User: The target is the Glr0227 protein from the Terrabacteria group.

Target sequence: MSAELNRKLALQTLERAFNQGDVSVFDEVMPARGVDHQEAPGTDMLSHLKEVVPMMRRAFPDLHFEVHHVLAEGDIVAFHSTMTGTHLGVYDIGPFRNLPPTGRRIKMRHMHFLRWQDGKNTDLWHLMDTASLMRQLTAPESAAPPVNS

Starting minibinder: MEELRRRTLEVNEEVFRLLEKRGGGEDLRQAYGFMAEFIRNLKSERILRYYYEGLQEFEKDFREMVEIVERRRR

Computed backbone of the complex, before any changes:
């Protein structure tokens, strides 16, 4: 399939799943045996993402991803984005799961790299700027805000 | 392309070391480690450069945040 079609599908999936909360889109674009390379071997990417996205939206009910740059070449779509939200629930991942909701507004940079084959998203690699997020959630409230971006 | 790949792997490892040195969570530190295999197998120079440039921005943000914290402790 063309890189342009892959780009379109990737951005539509991000919008529907993360920004609109419609995780059924993952059933449309992911194969039964897709790989999230950030997870343990054997993890079912489809099932995992259908759990993670609602968790993120519970932690940040106003969650929004703004995409800045998109590059599609061959079978890879790559994008940078900024996730924004207000910390109103438990973000149940790693060290953040021990942190009660702080009420703070956050910005977190992400990078995503998606492999596409025959209109299906078969592989995911991603990075999050979690050091910045941890700092934003734990900094003293009276301190000057950190430089964002 | 071999030089860009080598440089990208070096920067990726440095980000991992900064996270480890500052006591980041184990799961979060390991996320950067998993990218090494992606980088080693990546065939597109444009995608590799895209990753390299983004990774350097993440590193700059992390170092700047650490500096702010250290300044306040003085």

Expert: All structures and outcomes here are computed predictions, with no experimental confirmation.

User: What does F38->Y do to the binder?

Expert: Predicted binding is far weaker, so the starting design remains the reference. F38, in helix 2, rests against the target's F113 and W125, while the tyrosine variant cannot be placed reliably. The added hydroxyl may fit poorly against this aromatic patch.

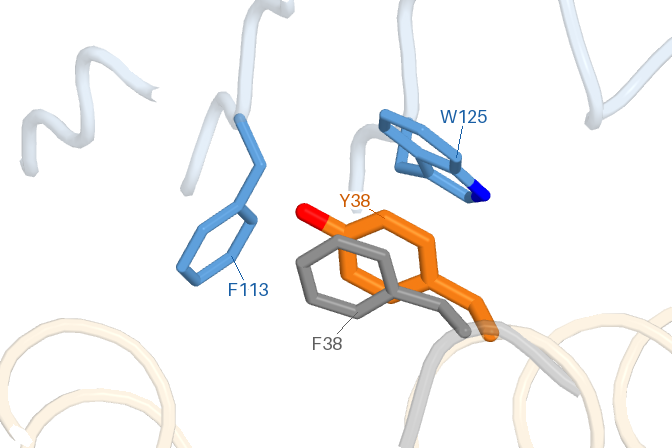
F38->Y overlaid on the reference pose, with the old side chain gray, the new one orange and target F113 and W125 blue. These views use one predicted model apiece and draw its polar contacts as dashes; the text goes by what most predictions agree on, which may be fewer bonds.

User: What about R72->M?

Expert: It ranks level with the reference and is not kept. R72, near the end of helix 3, touches target P140. Methionine finds no lasting partner, which suggests that this contact contributes little.

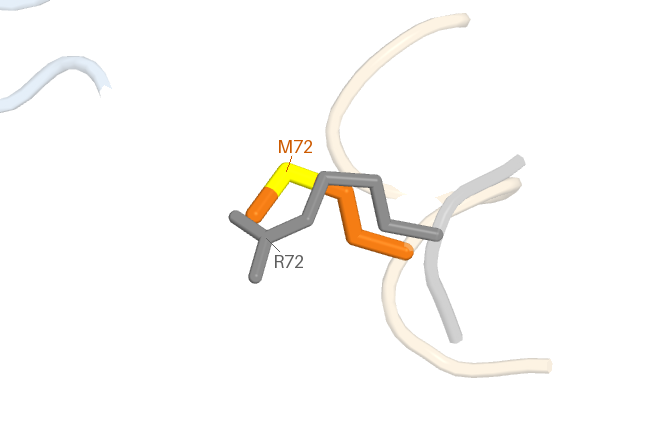
R72->M, with the old binder overlaid on the new pose and no target residue close enough to draw.

User: And R72->W?

Expert: The prediction is again essentially unchanged, and the reference stays. Tryptophan also gives up target P140, and its large ring settles against nothing else on the target.

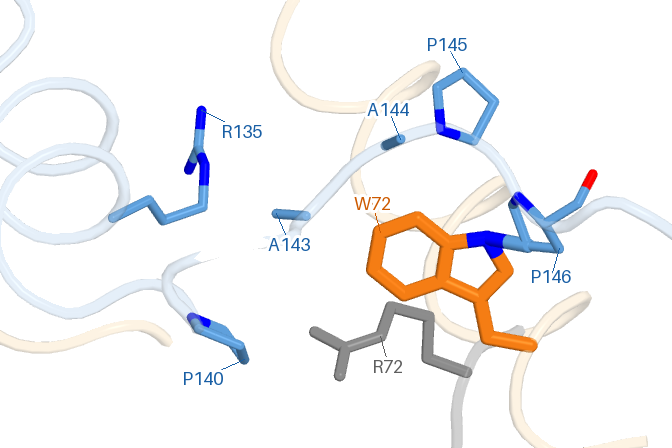
R72->W with nearby target residues, including R135, P140 and A143.

User: How does R72->L compare?

Expert: It underperforms in silico and is dropped. Its placement on the target is uncertain. Losing target P140 cannot by itself explain the result, since methionine and tryptophan lose it harmlessly.

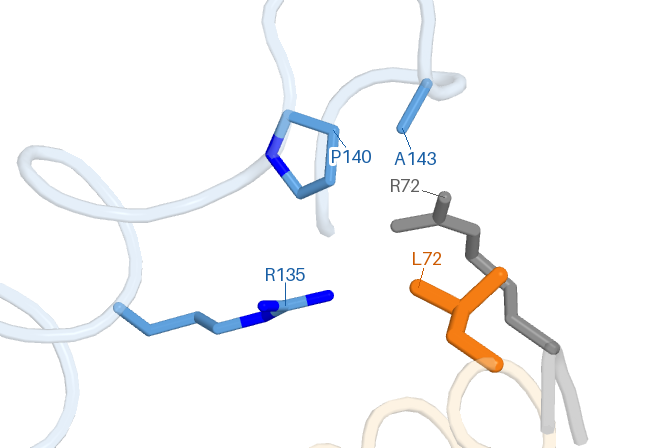
R72->L overlaid on the reference pose, beside target R135, P140 and A143.

User: What happens with Y50->K?

Expert: This variant ranks lower and is set aside. Y50, in helix 3, lies against target H69, L71, A78, F79, H80 and F113 and hydrogen-bonds to the backbone of both histidines. Lysine yields no dependable pose, perhaps because a charge suits this largely nonpolar site badly.

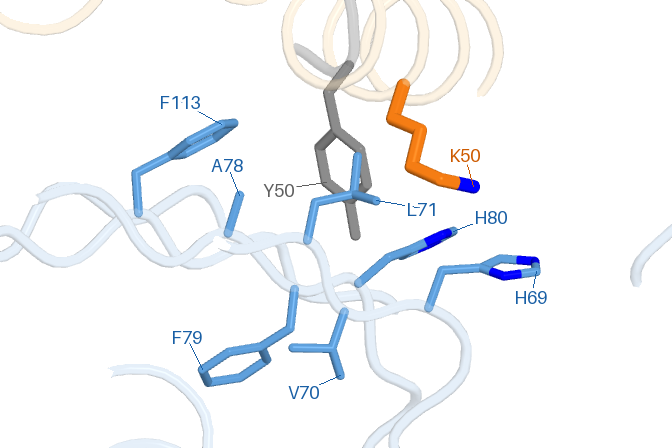
Y50->K among target residues including H69, L71, A78, H80 and F113.

User: And G24->V?

Expert: Predicted binding is far stronger, and this variant becomes the reference. Neither residue contacts the target steadily here, so contacts do not explain the gain. One possibility is that replacing a flexible glycine steadies helix 2.

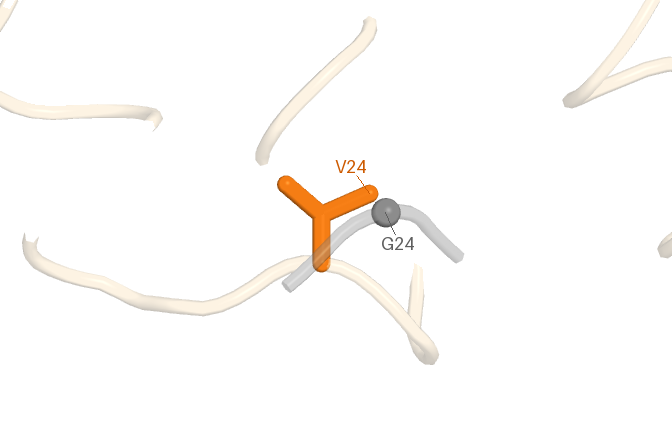
G24->V, with no target residue near enough to show.

User: What does Y50->L + Y51->M do?

Expert: The pair comes out ahead in the prediction, and both substitutions join the reference. L50 stays against target H69, L71, A78 and H80 but gives up F79, F113 and the hydrogen bond to H69. M51 keeps target F113 while losing M111 and L127. Smaller nonpolar side chains may seat helix 3 more comfortably, though neither substitution can be credited alone.

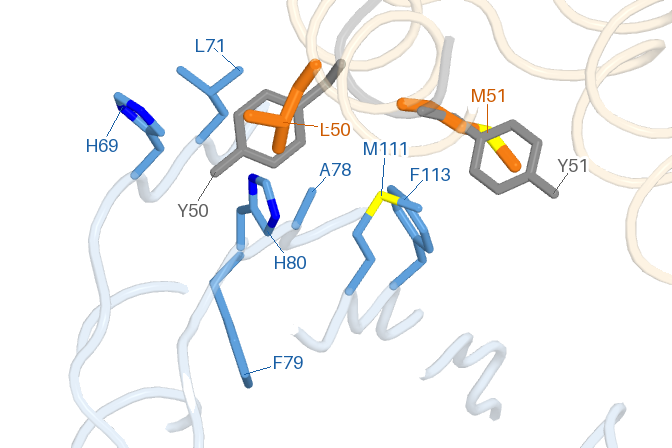
Y50->L + Y51->M with target residues including H69, L71, H80, M111 and F113.

User: What about M51->A?

Expert: It is computed to be neutral, so M51 stays. Alanine still touches target F113, and binder M35 gains contact with that ring, suggesting that position 51 needs little bulk.

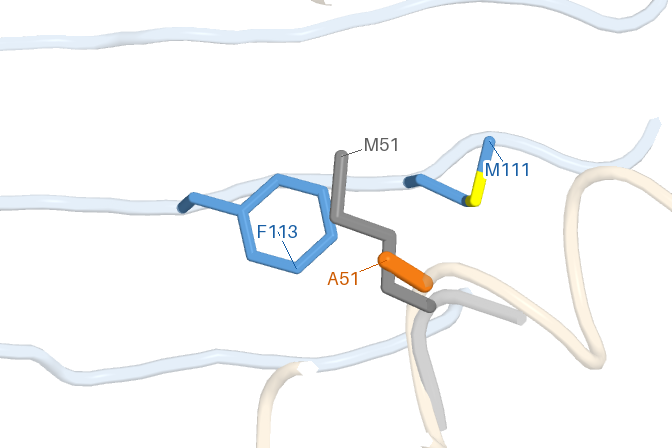
M51->A beside target M111 and F113.

User: How does F62->A fare?

Expert: It outperforms the reference in silico and is carried forward. F62, in helix 3, leans on target D129 and A131, whereas alanine only grazes A131. Meanwhile, binder L19 reaches target T130 and A131, and binder D27 reaches target G94, although some other contacts lapse. Removing the ring may let helix 1 approach the target.

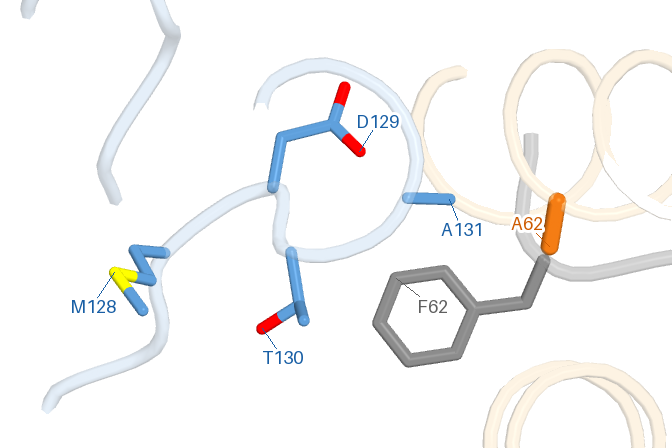
F62->A near target M128, D129, T130 and A131.

User: And F38->Q?

Expert: The substitution is computed to be unfavorable, so F38 remains. Glutamine touches target W125 and hydrogen-bonds to it, but loses F113. The polar bond apparently cannot replace a ring that spans both aromatic residues.

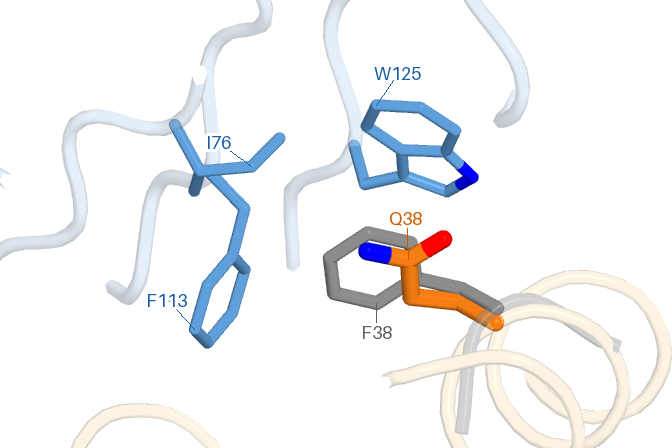
F38->Q with target I76, F113 and W125.

User: What about L28->T + L50->Q?

Expert: The variant ties with the reference in the prediction and is not adopted. In helix 2, threonine loses the contact L28 makes with target T130. Q50 loses target A78, retains H69, L71 and H80, and adds a hydrogen bond to the H69 backbone. An uncharged polar residue seems tolerable at 50, though the two substitutions could offset each other.

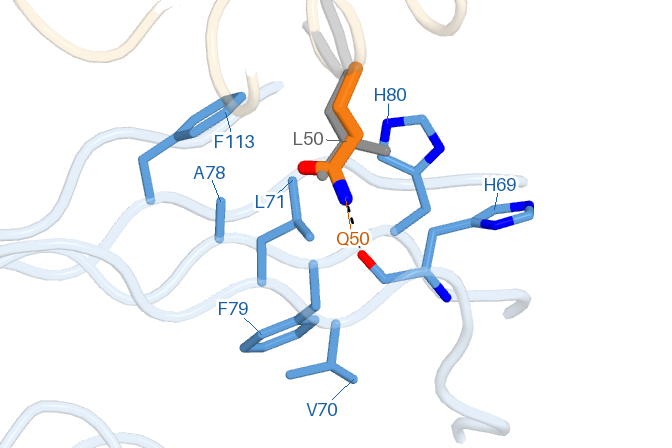
L50->Q among target residues including H69, L71, A78 and H80.

User: What does F38->I do?

Expert: It comes out behind in the prediction and is discarded. Isoleucine keeps target W125 but misses F113, and binder A31 loses its backbone hydrogen bond to target Q38. Hydrophobicity alone seems insufficient without phenylalanine's reach and flat shape.

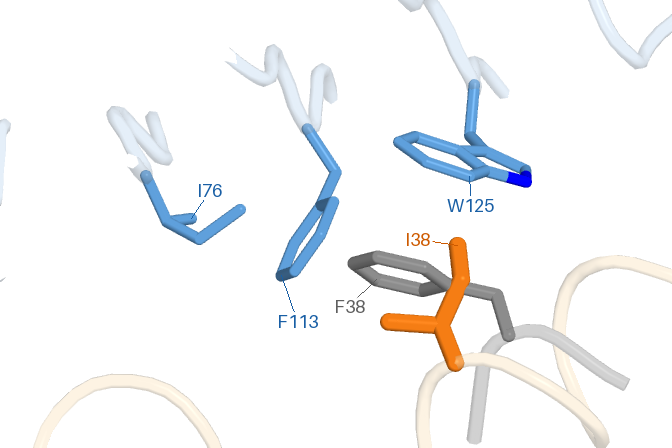
F38->I beside target I76, F113 and W125.

User: How about R22->E?

Expert: Predicted binding is about the same, and the reference stands. R22, in helix 1, lies against target M134, while glutamate has no steady partner. The positive charge appears dispensable.

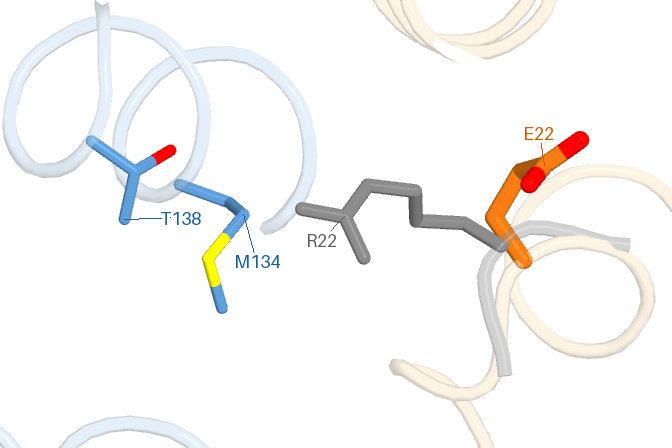
R22->E near target M134 and T138.

User: And R22->L?

Expert: This variant ranks higher and becomes the reference. Leucine preserves the contact with target M134 and plausibly matches that nonpolar side chain better than either charged residue. Other contacts shift too, with binder D27 gaining target P95 and binder F34 losing target P41.

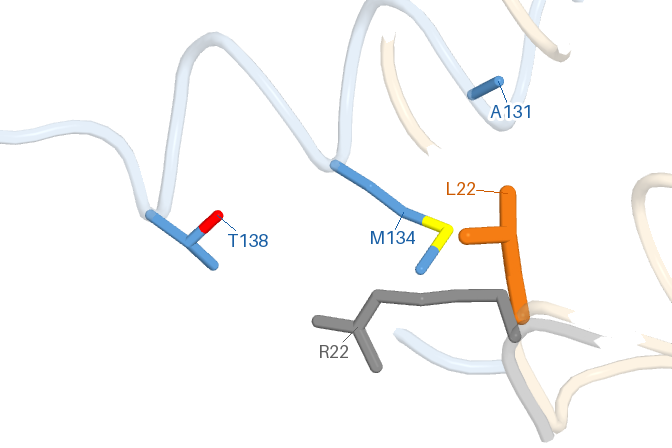
R22->L with target A131, M134 and T138.

User: What happens with F58->T?

Expert: Predicted binding is weaker, so F58 is retained. From helix 3, its ring covers target R109, M111, L127, M128 and D129. Threonine merely brushes R109 and D129, probably leaving the hydrophobic part of that surface poorly covered.

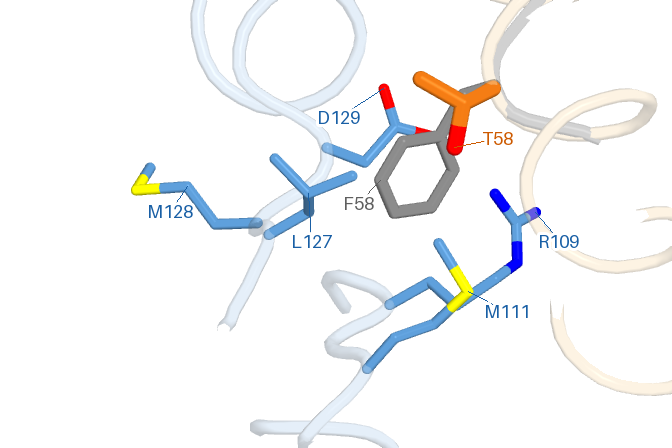
F58->T facing target R109, M111, L127, M128 and D129.

User: And D61->H?

Expert: It makes no clear difference in silico, and D61 stays. This helix 3 aspartate forms a salt bridge with target R109 but sits near the like-charged D129. Histidine trades the bridge for a hydrogen bond to target D129 and still touches S132. Relief of the repulsion may balance the lost attraction.

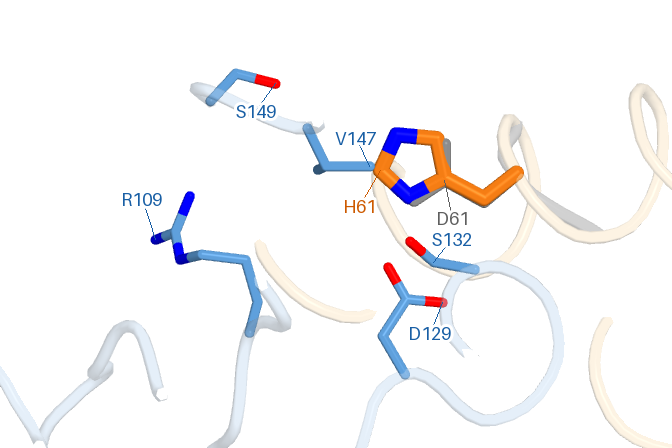
D61->H with target residues including R109, D129 and S132.

User: Which variant ranks highest overall?

Expert: The one carrying R22->L + G24->V + Y50->L + Y51->M + F62->A. Its predicted binding is far stronger than the starting design's, and its interface is modelled with confidence.

Final sequence: MEELRRRTLEVNEEVFRLLEKLGVGEDLRQAYGFMAEFIRNLKSERILRLMYEGLQEFEKDAREMVEIVERRRR

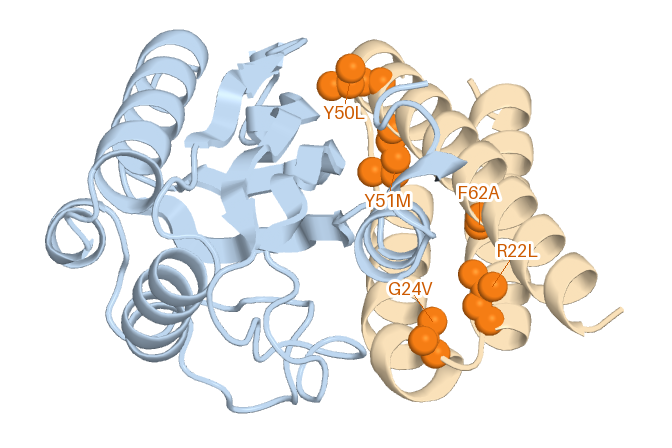
The final complex, with the target pale blue, the binder pale orange and the substituted side chains as orange spheres.

User: What does this target want from a binder?

Expert: The predictions favor hydrophobic coverage of the target's strands. Phenylalanine is preferred at binder position 38, against target F113 and W125, and at 58, against target M111, L127 and M128. Binder M35 and I47 share this surface, though no variant tests them. Leucine suits binder position 50, and 51 accepts methionine or alanine.

Around that core, the predictions favor a small residue at 62, leucine at 22 against target M134, and valine at 24, which touches target P95 and M134 in the final model. Binder R46, E57 and E64 form untested salt bridges with target E73, R109 and R135, respectively, while the bridge from binder D61 appears replaceable.

The substitutions computed to be unfavorable, and so best avoided, are lysine at 50, threonine at 58, leucine at 72, and glutamine, isoleucine or especially tyrosine at 38.